A binder at this site on the bacterial ribonuclease P protein component faces a mixed chemical problem. The surface places acidic, basic and hydrophobic helix side chains close together, beside a loop near the N terminus, so burying the greasy groups risks stranding the charged ones without a partner. All structures here are predicted, and every verdict on binding is calculated from those models, not measured.

Target sequence: MSEKGQSNITVAPPRRFTLPKSRILRGKRNFQNLFSGTALIKSPSVNLRYTAFNTSEWDFKIGFISPKKTGNAVQRNNAKRVMRESFRLNQHEIIQTVQELGVGLHCVLIARNTNLRFAEVQTHVVTMLDELRNRLLSTNQTI

Starting binder, a 67-residue minibinder: NLFSEEKVRKAKFSYKIRQFIYREVAKNGSITEKEVVKKARKDGKKSGFSDKQIKKFVKKTVKYLQQ

Each mutant is built from, and compared with, the best design so far, called the baseline. All swaps are in the binder.

## Mutant 1: Y22L and Y64D

With Y22L and Y64D, the design scores far below the baseline. The model cannot place it reliably, so its contacts are unknown. In the baseline, Tyr22 touches target Val11 and hydrogen-bonds to target Glu93, while Tyr64 rests against target Gln96. Both rings go at once, so neither loss can be singled out.

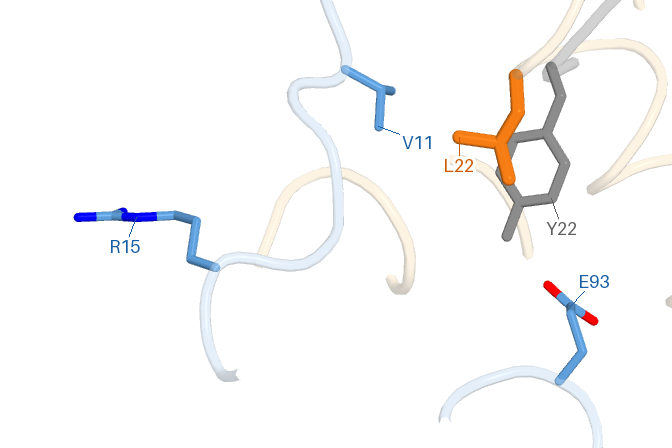
Y22L near target Val11, Arg15 and Glu93, with the old side chain gray, the new one orange and target residues blue. Throughout, dashed lines are the polar contacts of just the one model drawn; only those that persist from model to model count as bonds in the text.

## Mutant 2: I21W and S30L

The I21W and S30L mutant is less likely to bind, by the model. Trp21, in the first helix, reaches target Val11, but leucine cannot keep the hydrogen bond from loop residue Ser30 to target Ser7. Binder Val62 also leaves target Ile9. The added bulk apparently does not repay these losses.

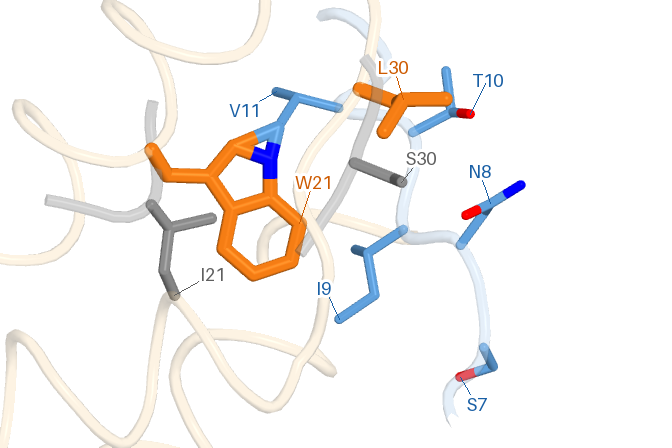
I21W and S30L beside target Ser7, Asn8, Ile9, Thr10 and Val11.

## Mutant 3: R18S

R18S alone scores far below the baseline, with no dependable binding position. From the first helix, Arg18 forms salt bridges with target Glu93 and Glu100 and lies against Gln96. Serine is short and neutral, so it probably leaves both carboxylates without this partner.

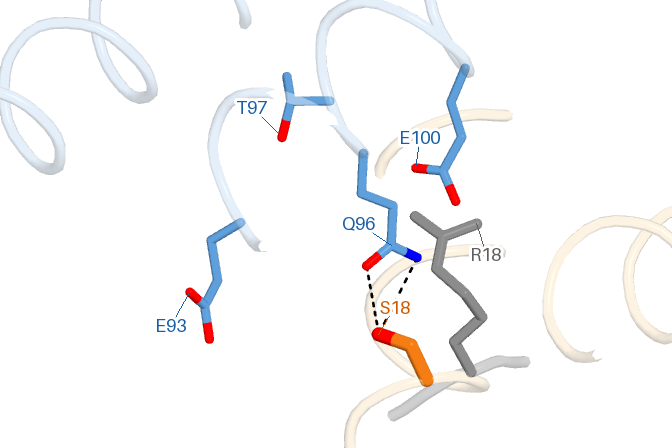
R18S with target Glu93, Gln96, Thr97 and Glu100.

## Mutant 4: I31Y and E33H

Together, I31Y and E33H score below the baseline. Binder Ile31 pairs backbone to backbone with target Ile9 and touches it besides. In the mutant the binder shifts: Tyr31 pairs with target Thr10, His33 pairs with target Asn8, and Val62 loses target Ile9. The new alignment along this loop seems a poorer fit.

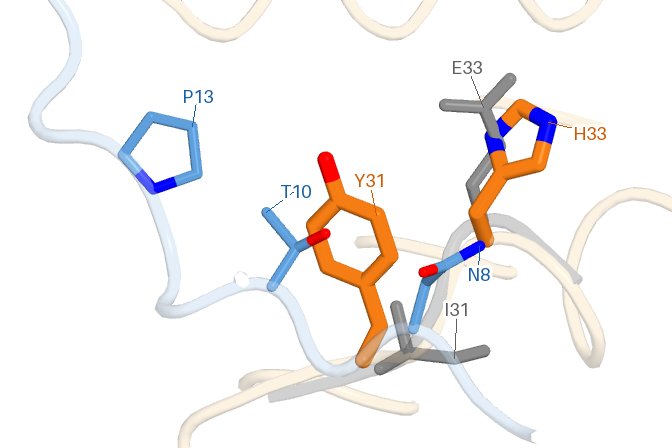
I31Y and E33H near target Asn8, Thr10 and Pro13, with the old binder laid onto the new pose.

## Mutant 5: K7Y and K34E

K7Y with K34E is far less likely to bind, by the model, and its placement is uncertain. In the baseline, Lys7 lies against target Leu101, while Lys34 in the second helix has no consistent contact. The ring may crowd that leucine, or the charge reversal may disturb the binder.

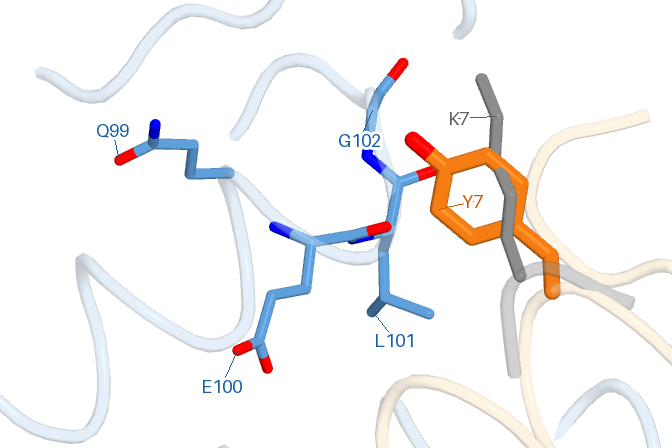
K7Y near target Gln99, Glu100, Leu101 and Gly102, with the mutant laid onto the earlier design's pose.

## Mutant 6: K7H

On its own, K7H scores below the baseline. His7 keeps the contact with target Leu101 and adds a hydrogen bond to its backbone, so the contacts do not explain the decline. Like the tyrosine result, it hints that a ring sits poorly here.

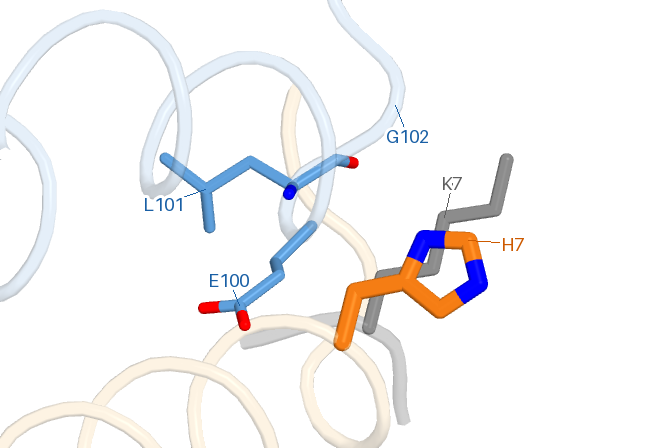
K7H beside target Glu100, Leu101 and Gly102.

## Mutant 7: K12L and E35D

The K12L and E35D pair scores about level with the baseline, which stays in place. Leu12 meets target Leu137 much as the lysine's carbon chain does, and binder position 35 stays off the interface. Binder Lys7 loses target Leu101, and binder Ser14 its bond to target Glu100. Extra hydrophobicity brings no evident net gain.

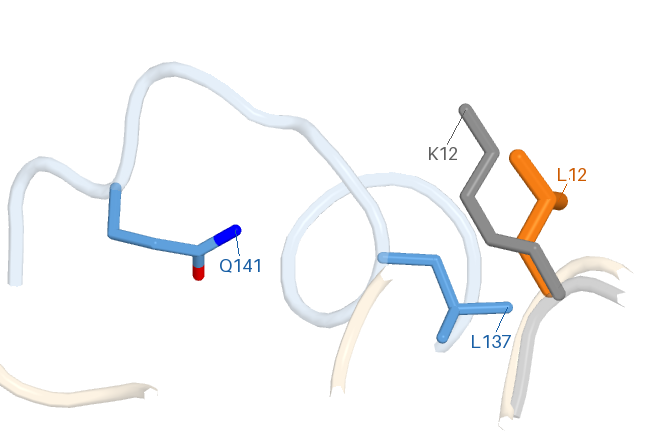
K12L with target Leu137 and Gln141.

## Mutant 8: A11Q and E35M

A11Q plus E35M scores far below the baseline, and the model settles on no trustworthy arrangement. Binder Ala11 sits against target Leu101, where a longer, polar glutamine may not fit. Binder Glu35 has no stable contact, which makes crowding at position 11 the likelier cause, though unproven.

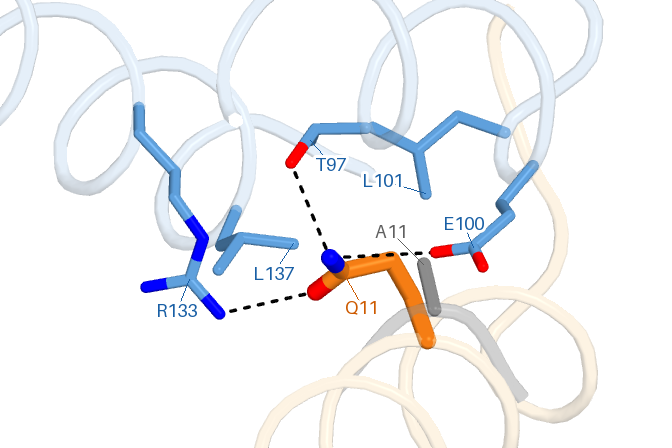
A11Q among target Thr97, Glu100, Leu101, Arg133 and Leu137.

## Mutant 9: L2Y and Y64E

By the model, L2Y with Y64E is less likely to bind. Binder Leu2 touches target Ala52, Phe53 and Asn54, whereas Tyr2 finds no lasting partner. Glu64 only grazes target Gln96, which the tyrosine lies against. A new hydrogen bond from binder Tyr22 to target Arg15 apparently fails to offset the two losses.

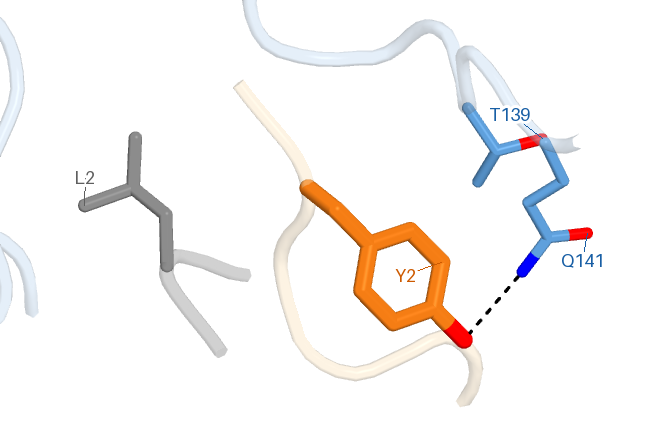
L2Y near target Thr139 and Gln141, with the old binder laid onto the new pose.

## Mutant 10: Y15F and Q66N

Y15F and Q66N leave the design about as likely to bind, by the model, and are not kept. Phe15 still lies against target Glu93 and Arg133 but lacks tyrosine's hydrogen bond to Arg133, suggesting that the hydroxyl is dispensable. The shorter Asn66 loses a bond to the backbone of target Asn8. Binder Glu33 gains a backbone pairing with target Ser7, which may compensate.

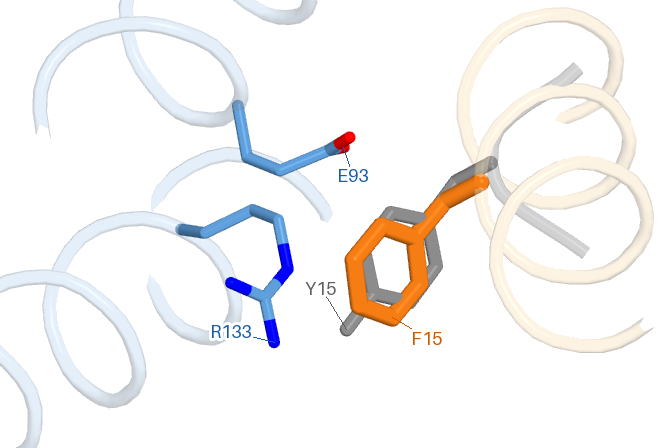
Y15F with target Glu93 and Arg133.

## Mutant 11: K7N and Y64W

The mutant carrying K7N and Y64W scores above the baseline and replaces it. Asn7 keeps target Leu101 and hydrogen-bonds to its backbone. In the third helix, Trp64 extends tyrosine's contact with target Gln96 to Arg15 and His92, and hydrogen-bonds to Gln96. Binder Leu65 also reaches target Val11. The broad indole plausibly helps, but neither swap is tested alone.

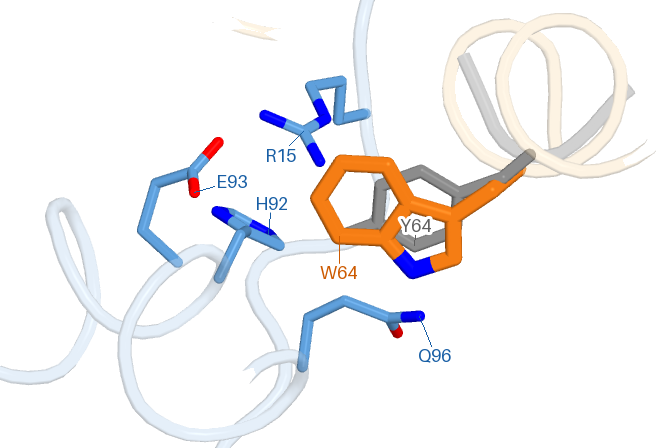
Y64W with target Arg15, His92, Glu93 and Gln96.

## Mutant 12: F3Y and V25T

F3Y with V25T scores about the same as the baseline and is not carried forward. Tyr3 keeps target Val103 and Leu136 but gives up Ala52 and Gln141. Thr25 keeps target Val11 but not Thr10. Both positions seem to tolerate a hydroxyl on a side chain of similar shape.

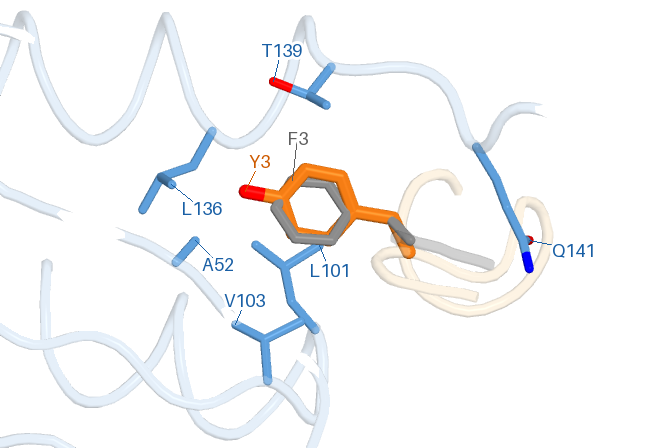
F3Y among target Ala52, Leu101, Val103, Leu136, Thr139 and Gln141.

## Mutant 13: N7R and S47E

N7R and S47E together score on a par with the baseline, so Asn7 and Ser47 stay. Arg7 still touches target Leu101 and bonds to the backbone of both Leu101 and Gly102, while Glu47 has no steady partner. Losses elsewhere, including the bond from binder Ser14 to target Glu100, may cancel any benefit.

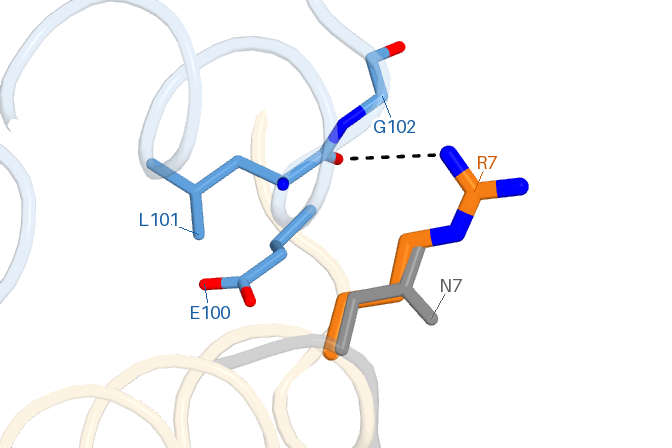
N7R beside target Glu100, Leu101 and Gly102.

## Mutant 14: W64N

The single swap W64N is less likely to bind, by the model. Asn64 merely brushes target Gln96, giving up tryptophan's hydrogen bond and its contacts with target Arg15 and His92. Binder Leu65 also leaves target Val11. This isolates position 64 and suggests that it needs a large ring, consistent with the declines in the aspartate and glutamate mutants.

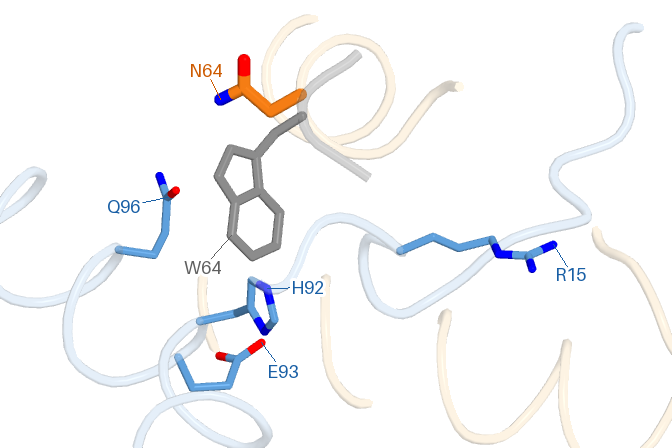
W64N with target Arg15, His92, Glu93 and Gln96.

## Mutant 15: K12R

K12R scores above the baseline and is carried forward. Like lysine, Arg12 lies against target Leu137, but it also hydrogen-bonds to that residue's backbone and reaches target Gln141. Binder Phe3 gains a backbone bond to target Asn140, though some contacts elsewhere lapse. Arginine's reach and hydrogen-bond donors probably supply what lysine and leucine do not.

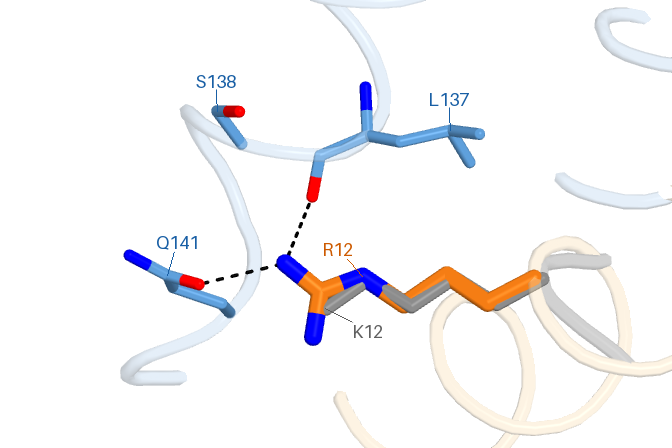
K12R with target Leu137, Ser138 and Gln141.

## Mutant 16: Y22K and T61S

Adding Y22K and T61S makes the design more likely to bind, by the model, and both swaps join the baseline. Tyr22 touches target Ala12 and Pro13 and hydrogen-bonds to Glu93; Lys22 trades all this for a salt bridge with Glu93. Binder position 61 has no steady contact either way. Charge pairing is the plausible cause, though the swaps are not separated and contacts along the binder's N-terminal stretch also rearrange.

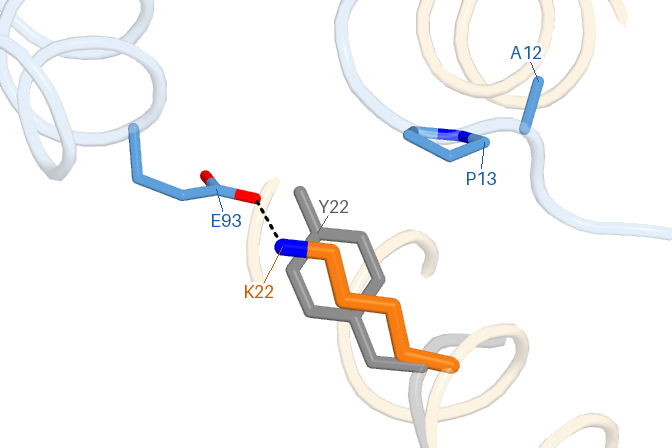
Y22K with target Ala12, Pro13 and Glu93.

## Mutant 17: L2V and N7K

With L2V and N7K, the mutant scores much like the baseline, which is retained. Val2 gives up leucine's contacts with target Ala52 and Ile143 and only skims Asn54. Lys7 keeps target Leu101 without the backbone hydrogen bond. Neither lost interaction appears essential in this design.

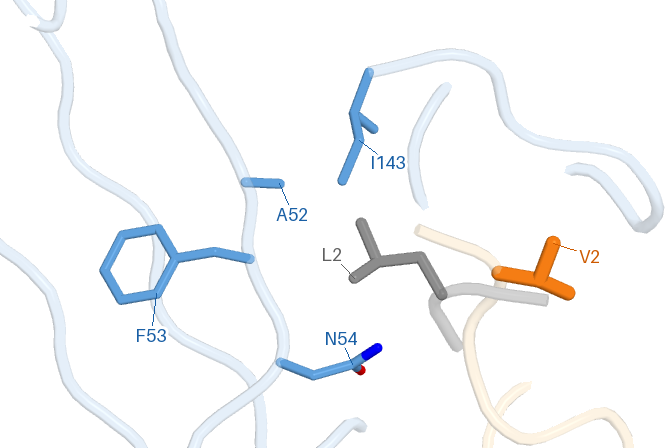
L2V near target Ala52, Phe53, Asn54 and Ile143.

## Mutant 18: Y15T

Y15T scores far below the baseline. Thr15 touches target Leu137 but loses tyrosine's contacts with target Glu93 and Arg133, including the hydrogen bond, and binder Gln19 no longer bonds to Glu93. Since the phenylalanine mutant holds level, the missing ring is the likely cause.

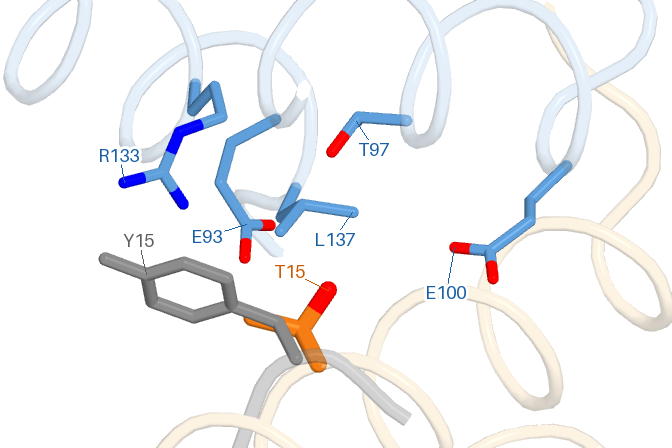
Y15T among target Glu93, Thr97, Glu100, Arg133 and Leu137.

## The final design and what the target favors

The best design is mutant 16, which carries K7N, K12R, Y22K, T61S and Y64W. It scores far above the starting binder, and its interface is predicted with confidence.

Final binder: NLFSEENVRKARFSYKIRQFIKREVAKNGSITEKEVVKKARKDGKKSGFSDKQIKKFVKKSVKWLQQ

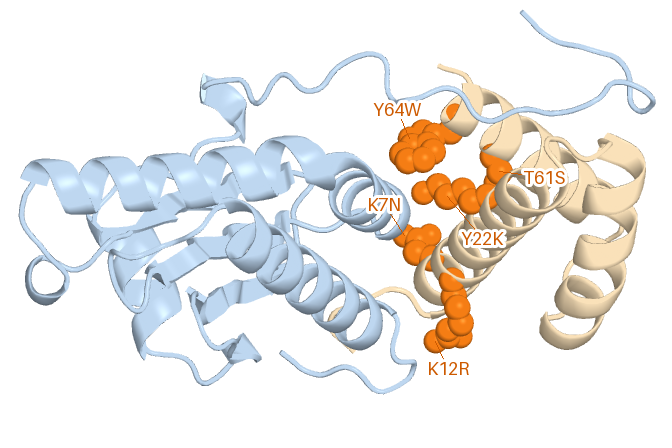
The whole final complex, with the target pale blue, the binder pale orange and side chains that differ from the start as orange spheres.

The predictions favor long, positively charged side chains facing the target's acidic patch. Binder Arg18 bridges target Glu93 and Glu100, and Lys22 adds a salt bridge to Glu93. They also favor an aromatic ring at binder position 15, against target Glu93 and Arg133, and tryptophan at position 64, against target His92 and Gln96. Arginine is preferred at position 12, where it bonds to the backbone of target Leu137.

In the model, binder Phe3, Val8 and Ala11 together cover the hydrophobic patch of target Leu101, Val103, Leu136 and Leu137. Position 11 is probably best kept small, while position 7 appears to accept asparagine, lysine or arginine. Along the target's N-terminal loop, the predictions favor keeping binder Ile31 paired with the backbone of target Ile9, with binder Val62 alongside.

The clearest swaps to avoid, on predicted binding, are those that put a small polar residue at binder position 15, 18 or 64, or histidine at position 7. Paired swaps also caution, less firmly, against tyrosine at position 2 or 7, an acid at position 64, and added bulk along the target's N-terminal loop.